# Reading a nanobody interface with an exonuclease domain-containing protein

## The starting design

The starting design is a 124-residue nanobody that sits against a helix of its target, an exonuclease domain-containing protein from Euteleostomi.

Target sequence: MILRILAGKVVVGHAIYNDFKALKYFHPKELTRDTSKIPLLNRRGGFPENVAISLKRLVKELLHKDIQVGKSGHSSVEDARATMELYKVVEAEWEQHLLLNPEQE

Starting nanobody: QVKLEESGGGLVQAGGSLRLSCAASERLYGVTHLAWFRQAPGAEREFVAVIYREADVAYYADSVKGRFTISRDNAKVTVYLQMNNLKREDTAVYFCAVKAAENPRNPGIKKVYWGQGTQVTVSS

Computed backbone of the complex, before any changes:
């Protein structure tokens, strides 16, 4: 069922590789946008480009918002919305990069 | 060798519309991305839009969002750019680009094929 829902869709997430691994699911790299693995986001937030930075830290630096505040834990809806907003900061530039460059790894 | 040929450019008044087309001279294999770029006089080549072969998703430069629409023909390697509400700053040579297999025998090795460009001129 999950394969049919995600087939042909661009999936945006943070550290989503871990979620896919936990589900024993493979999504094509060309249709995956993992905000923990986009060097451009790190650079714009003032972080080292090759280090995974938490969603909370990236959102704070780039969107000037605090997420996962107060009560215990975090909301998957809040995190998903924040991740999409984060990706849109670099969307055009990163999509151009993916087009023009060989796949890495 | 495979060549991409753009068409549909020309002179148009501000506020007008044009539709660009781009087709390959022969079949391309392993197509993943189809895109448009543009280059204004004295400027670097600028990304305009990209559409994925395998997904109904497209991405646009901020300067063209809401005015331009990229599309493709699934039966052929053909990519289109519908340009509405054209402005003087849209004046440029427009290039199509297709990312596809360099060789059908090695489909994992990709190359970006570029067209020769078509002039779009927007007059006031």
């Amino acid at each position: 069922m999950i394969l049919r829902i995600l087939a042909g869709k661009v999936v945006v997430g943070h550290a989503i590789y871990n979620d896919f691994k936990a589900l024993k699911y493979f999504h094509p790299k060309e249709l995956t946008r993992d905000t923990s693995k986009i060097p451009l986001l790190n650079r714009r937030g003032g972080f080292p480009e090759n280090v995974a930075i938490s969603l909370k830290r990236l959102v704070k630096e780039l969107l000037h918002k605090d997420i996962q505040v107060g009560k215990s834990g975090h909301s998957s809806v809040e995190d998903a919305r924040a991740t999409m907003e984060l990706y849109k900061v670099v969307e055009a530039e990163w999509e151009q990069h993916l087009l023009l460059n060989p796949e890495q790894e | 060798q495979v060549k991409l040929e753009e068409s549909g450019g020309g002179l148009v008044q501000a506020g007008g519309s044009l539709r660009l087309s781009c087709a390959a001279s022969e079949r391309l294999y392993g197509v993943t991305h189809l895109a448009w770029f543009r280059q204004a006089p004295g400027a670097e080549r600028e990304f305009v839009a990209v559409i994925y072969r395998e997904a109904d998703v497209a991405y646009y430069a901020d300067s063209v969002k809401g005015r331009f629409t990229i599309s493709r023909d699934n039966a052929k390697v053909t990519v289109y750019l519908q340009m509405n509400n054209l402005k003087r700053e849209d004046t440029a040579v427009y290039f199509c680009a297709v990312k596809a297999a360099e060789n059908p025998r090695n489909p994992g090795i990709k190359k970006v094929y570029w067209g020769q460009g078509t002039q779009v001129t927007v007059s006031s």

All structures and outcomes here are computed predictions, untested by experiment. Numbering runs sequentially along each chain, not by an antibody scheme, and every mutation is in the binder.

The binder's framework residues F37, F47 and W114 together cover A92, Q96, L99 and L100 of the target helix, while framework K65 forms a salt bridge with target E91. The binding loops add H33 from CDR1, Y52 and Y59 from CDR2, and K99 from CDR3.

## Y59N+K99H

Binder Y59 rests on target E91 and E95. Binder K99 lies against target L99 and hydrogen-bonds to the backbone of L98, L99 and N101.

The variant is predicted to be affinity-lowering and is set aside. No reliable pose emerges. Asparagine offers less surface than tyrosine and histidine lacks lysine's reach, so either could be responsible.

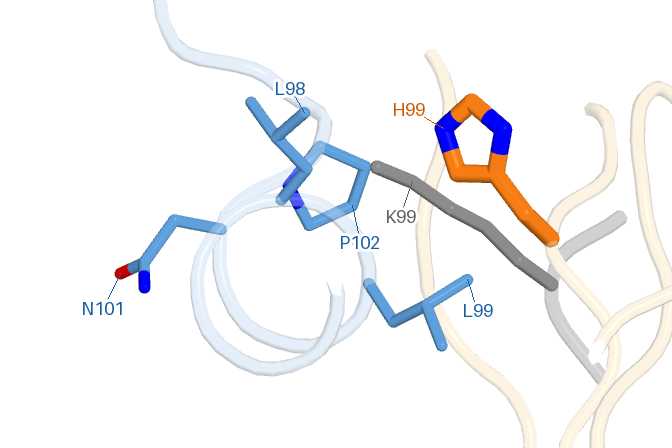
K99H near target L98, L99 and N101, with the old side chain gray, the new one orange and target residues blue. In every panel, a dashed line is a polar contact in that particular model; the description keeps to bonds found in a majority of the models.

## H33Q+A55G+D56Y+Y59R

Binder H33 contacts target L99, and binder Y59 covers target E91 and E95. In CDR2, A55 grazes target G8 and L31, and D56 grazes G8.

These mutations compromise predicted affinity, so the starting design stays. The mutant cannot be placed with confidence. Arginine might seem suited to two glutamates, but any benefit is hidden in this combination.

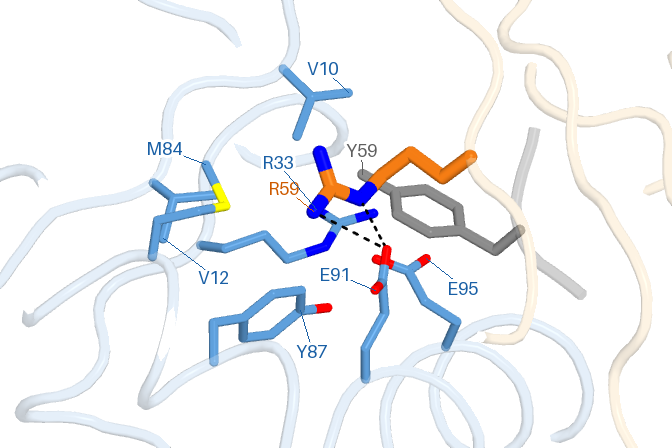
Y59R with target V10, Y87, E91 and E95.

## H33M+I109K

Binder H33 lies against target L99, while I109 in CDR3 has no lasting target contact.

The thing to know about this pair is that it strengthens the modelled interaction, and it becomes the best design so far. Binder M33 reaches both target L98 and L99, and K109 brushes target E103 and E105. Binder Y52 adds contact with target L31, while binder K99 loses its hydrogen bond to L99. Flexible, nonpolar methionine plausibly suits the leucines, and lysine the acidic tail, but their contributions are not separated.

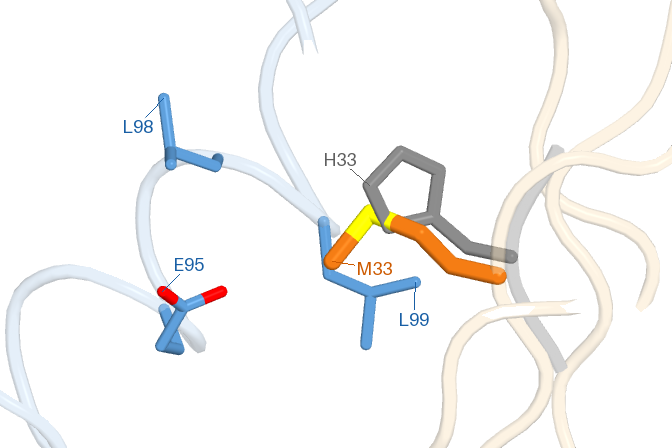
H33M beside target E95, L98 and L99.

## Y59F

Binder Y59 lies across target E91 and E95, and this mutation removes only its hydroxyl.

Y59F leaves the nanobody an about equally good binder in the prediction, and it is not kept. Phenylalanine retains both contacts and adds target V10. The ring, which can lie on the glutamates' carbon stems, apparently matters more than the hydroxyl.

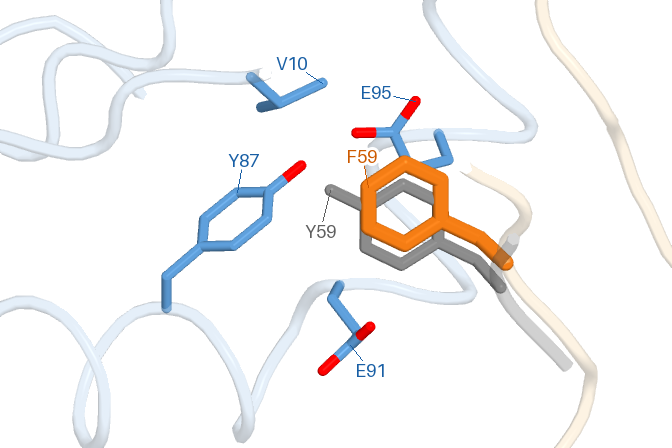
Y59F among target V10, Y87, E91 and E95.

## K110R

Binder K110, in CDR3, only skims target P102 and E103.

K110R: essentially no change in predicted binding, so lysine stays. Arginine forms a salt bridge with target E103, and binder K99 regains its hydrogen bond to the target L99 backbone. A charge pair on a probably exposed loop may gain little over contact with water.

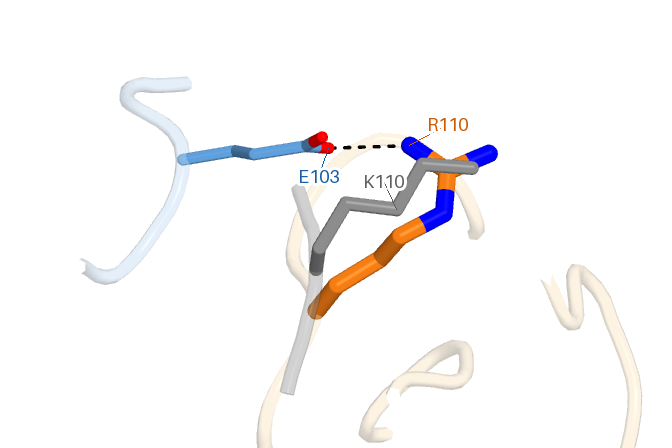
K110R next to target E103.

## Y59F+K99Y+G108F+K110G

Binder Y59 covers target E91 and E95, and binder K99 touches target L99 and bonds to the L98 backbone. Binder G108 and K110 both graze target E103, with K110 also near P102.

According to the prediction, this variant binds far worse than the best design so far, and it is dropped. It has no dependable pose. Since Y59F is tolerated alone, suspicion falls on CDR3, where two new rings and a relocated glycine could reshape the loop.

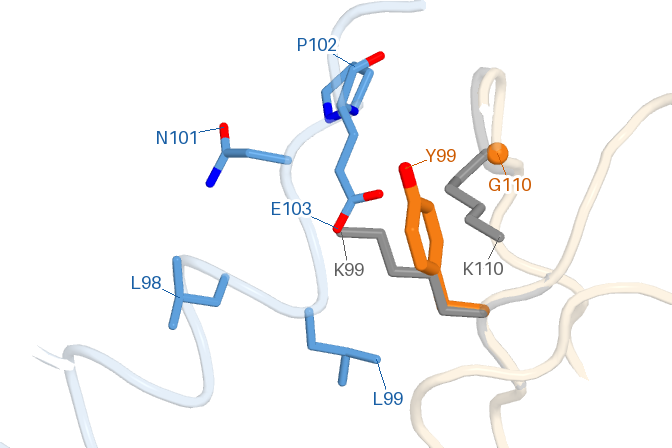
K99Y and K110G overlaid on the earlier pose, near target L98, L99, P102 and E103.

## Y59K

Here the ring of binder Y59, resting on target E91 and E95, gives way to a positive charge.

Y59K is predicted to be strongly affinity-lowering and is discarded. No convincing pose remains. Taken with Y59F, this single mutation suggests that the site needs a broad packing surface, which an opposite charge cannot replace.

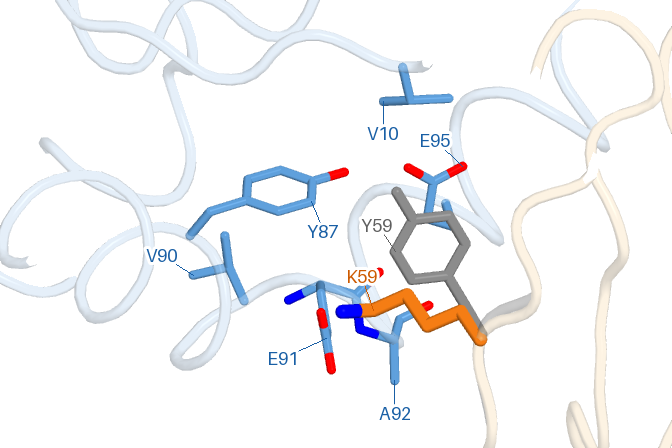
Y59K overlaid on the earlier pose, with target V10, Y87, E91 and E95.

## M33L+V50L+K99H+K110D

Binder M33 contacts target L98 and L99, as does binder K99. Binder V50 lightly touches target E95, and binder K110 skims target P102 and E103.

The set severely compromises computed affinity and is not retained. Its placement is uncertain. Aspartate could repel target E103, and the branched leucines could crowd the helix, but neither idea is tested alone.

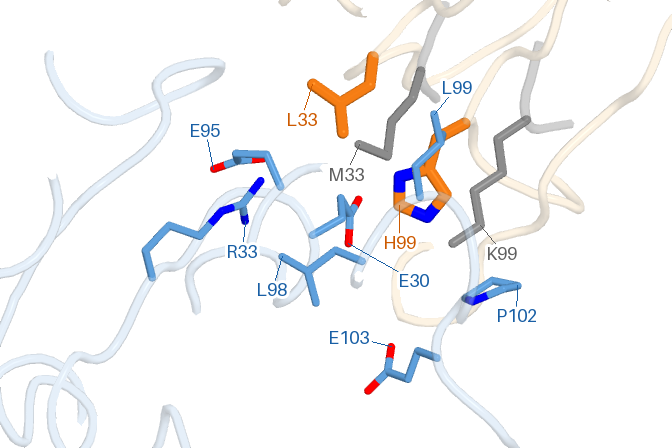
K99H and M33L near target E95, L98, L99 and P102.

## M33I+A35V+A55P+D56S

In CDR1, M33 sits on target L98 and L99, with A35 just reaching L99. In CDR2, A55 and D56 graze target G8, and A55 also L31.

This combination greatly weakens the modelled interaction, so H33M+I109K remains the best design so far. No trustworthy pose is found. Isoleucine and valine add bulk close to the backbone, and proline restricts it, so either loop might be distorted.

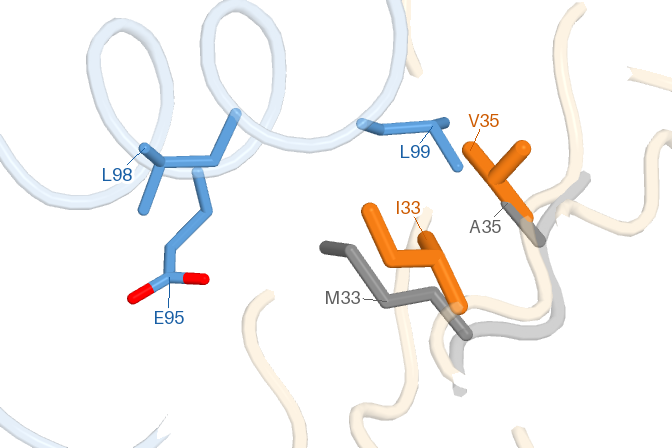
M33I and A35V overlaid on the earlier pose, beside target E95, L98 and L99.

## Y52V

Binder Y52 lies against target L31 and E95 and hydrogen-bonds to E95 and to R33 on a target strand.

Y52V leaves the nanobody a much stronger predicted binder and is carried forward. Valine only brushes target V10, L31, R33 and E95, and the salt bridge from binder K65 to target E91 disappears. However, binder T32 now meets target E30, and binder E54 meets target G8 and L31. Removing the bulky ring probably lets the neighboring loops settle onto the target, outweighing the lost hydrogen bonds.

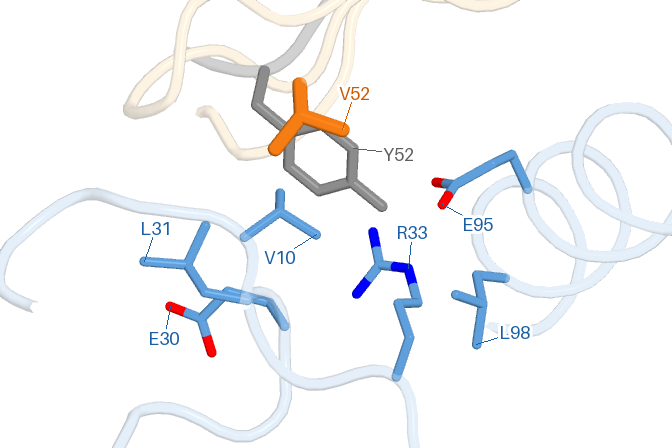
Y52V amid target V10, L31, R33 and E95.

## M33Q+V52Y+E54K+V57A

Binder M33 covers target L98 and L99, and V52 lightly touches target V10, L31, R33 and E95. Binder E54 rests on target G8 and L31, while V57 makes no steady contact.

The combination: a worse predicted binder, so the Y52V design stays. Binder Y52 recovers its hydrogen bonds, K65 its salt bridge, and A57 reaches target V10. But binder Q33 loses target L98, K54 only grazes G8, and binder A55 and V112 leave target K9 and P102, respectively. Again, packing seems to count for more than these polar bonds.

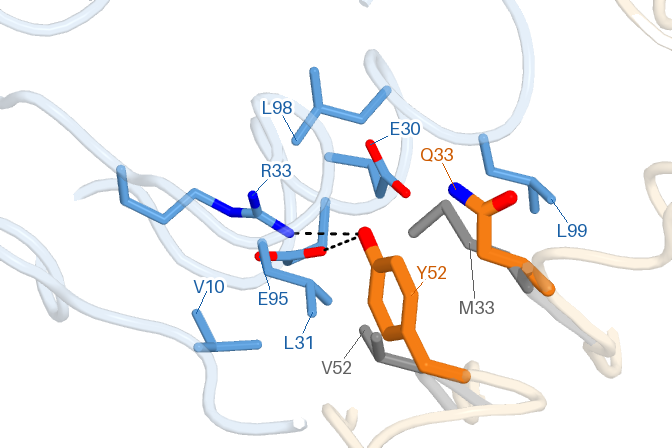
V52Y and M33Q with target R33, E95, L98 and L99.

## V52A+Y59N

Binder V52 brushes target V10, L31, R33 and E95, and binder Y59 lies on target E91 and E95.

According to the prediction, this mutant binds far worse than the best design so far, and it is abandoned. Its pose is unresolved. Losing the ring is a likely cause, given Y59K, though alanine may also be too small.

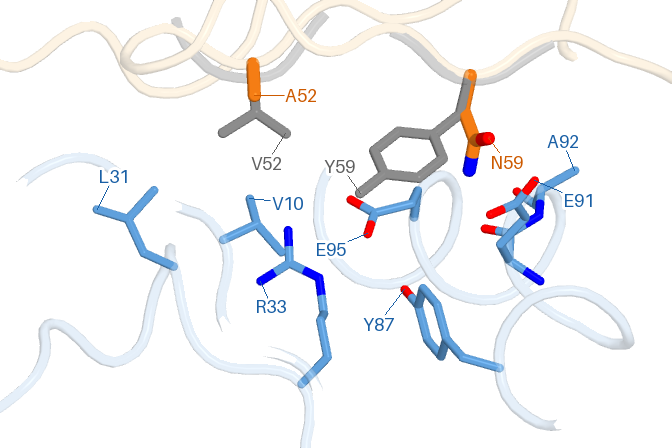
Y59N and V52A overlaid on the earlier pose, near target V10, R33, E91 and E95.

## M33W+Y59D+K99D+K111R

Binder M33 touches target L98 and L99, and Y59 touches target E91 and E95. Binder K99 bonds to the target L98 backbone and contacts L99 and P102, while binder K111 grazes P102.

The variant is computed to be sharply affinity-lowering and goes no further. It yields no credible pose. Two aspartates facing an acidic region could be repelled, and tryptophan may be too large.

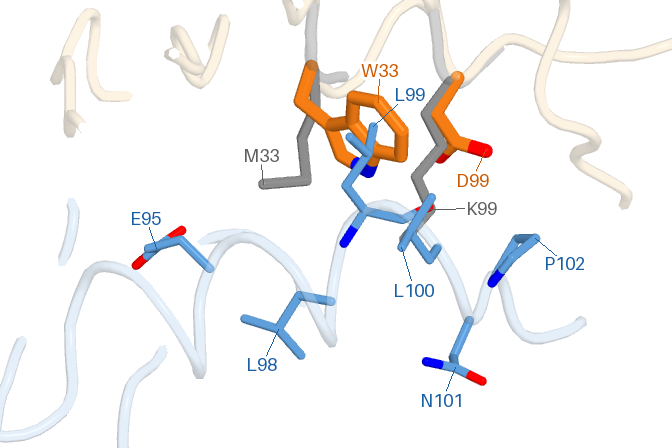
M33W and K99D overlaid on the earlier pose, by target E95, L98, L99 and P102.

## M33L+V52I+N106L+K111I

Binder M33 rests on target L98 and L99, and V52 skims target V10, L31, R33 and E95. In CDR3, N106 grazes target Q104 and K111 grazes P102.

These mutations badly compromise predicted affinity and are left behind. Without a reliable pose, contacts cannot explain why. Even conservative swaps and added hydrophobicity can be costly in combination.

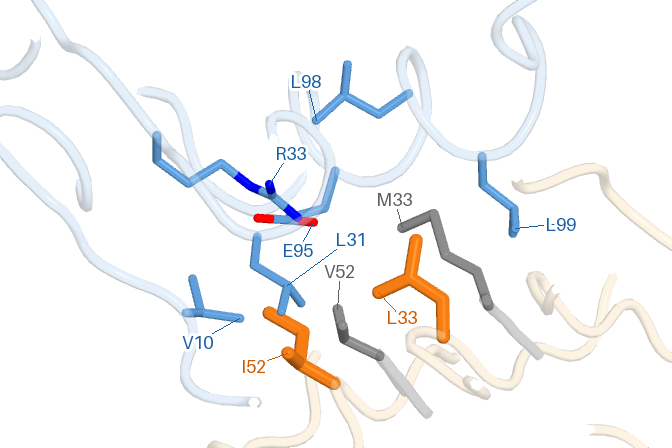
V52I and M33L with target L31, R33, L98 and L99.

## E54K+V57R+Y59F+K99G

Binder E54 lies on target G8 and L31, V57 has no steady partner, and Y59 covers target E91 and E95. Binder K99 bonds to the target L98 backbone and contacts L99 and P102.

Together these strengthen the modelled interaction, giving a new best design so far. Binder K54 touches target E30 and L31 and forms a salt bridge with E30. Binder R57 reaches target V10, F59 keeps the tyrosine's contacts, and G99 only brushes target L99.

Elsewhere, binder K65 regains target E91, and binder K110 settles on target P102 with a backbone hydrogen bond to Q104. Binder T32, F37 and V112 lose target E30, Q96 and P102, respectively. The charge reversal plausibly helps, and glycine may let CDR3 shift. Yet E54K also appears in a weaker mutant with Y52, so no single mutation earns the credit.

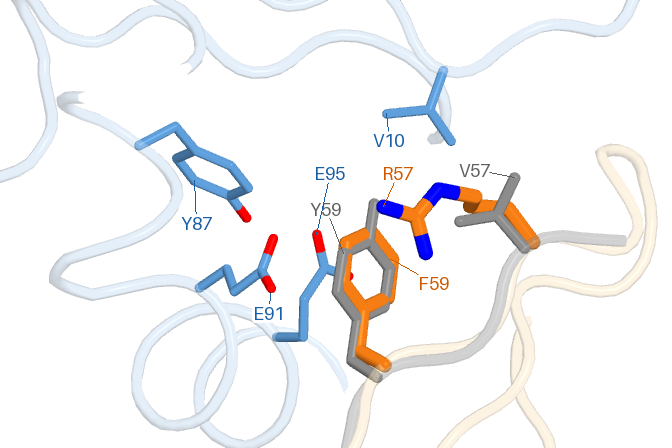
Y59F and V57R near target V10, Y87, E91 and E95.

## A35F+K54Y+F59K+K110T

Binder A35 grazes target L99, K54 contacts target E30 and L31, and F59 covers target E91 and E95. Binder K110 engages target P102 and Q104.

The set leaves the nanobody a far weaker predicted binder and is not adopted. No stable placement is found. It removes the salt bridge to target E30 and puts lysine at binder position 59, a change already costly alone.

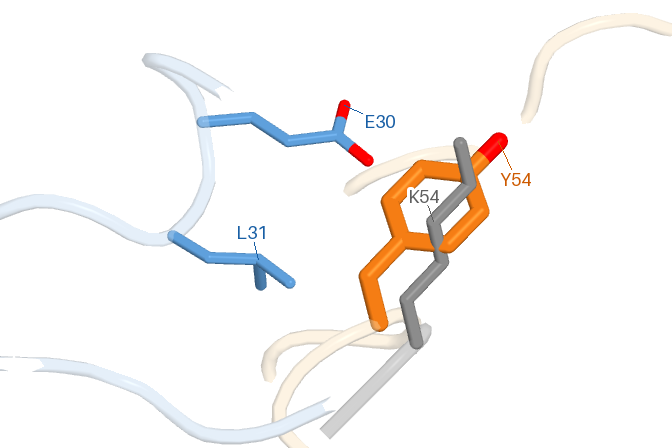
K54Y overlaid on the earlier pose, beside target E30 and L31.

## What the target wants

The best design overall carries H33M+Y52V+E54K+V57R+Y59F+K99G+I109K. It has a confidently modelled interface and is predicted to bind far better than the start.

Final nanobody: QVKLEESGGGLVQAGGSLRLSCAASERLYGVTMLAWFRQAPGAEREFVAVIVRKADRAFYADSVKGRFTISRDNAKVTVYLQMNNLKREDTAVYFCAVGAAENPRNPGKKKVYWGQGTQVTVSS

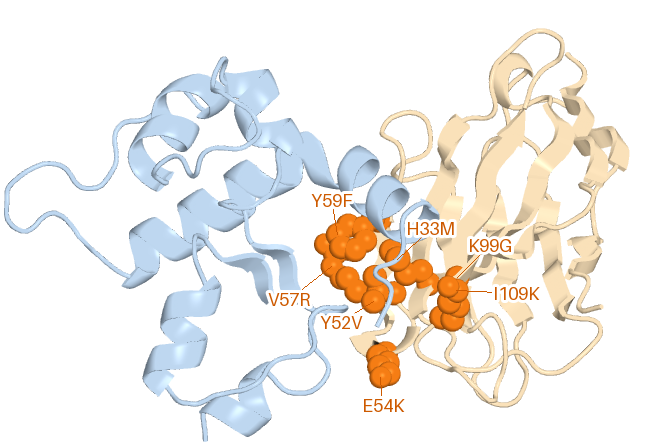
The final complex, with the target pale blue, the binder pale orange and the changed side chains as orange spheres.

The predictions favor nonpolar cover along the target helix. Binder F37 and W114 sit at its leucine-rich end, and F47 lies on target A92 and Q96, although these framework positions are never varied. Methionine at binder position 33 spans target E95, L98 and L99. Position 59 wants an aromatic ring over target E91 and E95, and position 52 does much better with compact valine than with tyrosine.

Around this core, the favored design pairs binder K54 with target E30 and binder K65 with target E91, and rests A55 and R57 on target K9 and V10. Binder G108 and K110 hold the target's tail through backbone hydrogen bonds to E105 and Q104, and lysine at binder position 99 is dispensable in this setting.

The predictions argue most clearly against trading the ring at binder position 59 for lysine or keeping tyrosine at 52. Other polar residues at 59, replacements for M33 and acidic residues in CDR3 are suspect, though seen only in combinations. An extra hydrogen bond or salt bridge does not by itself promise better predicted binding.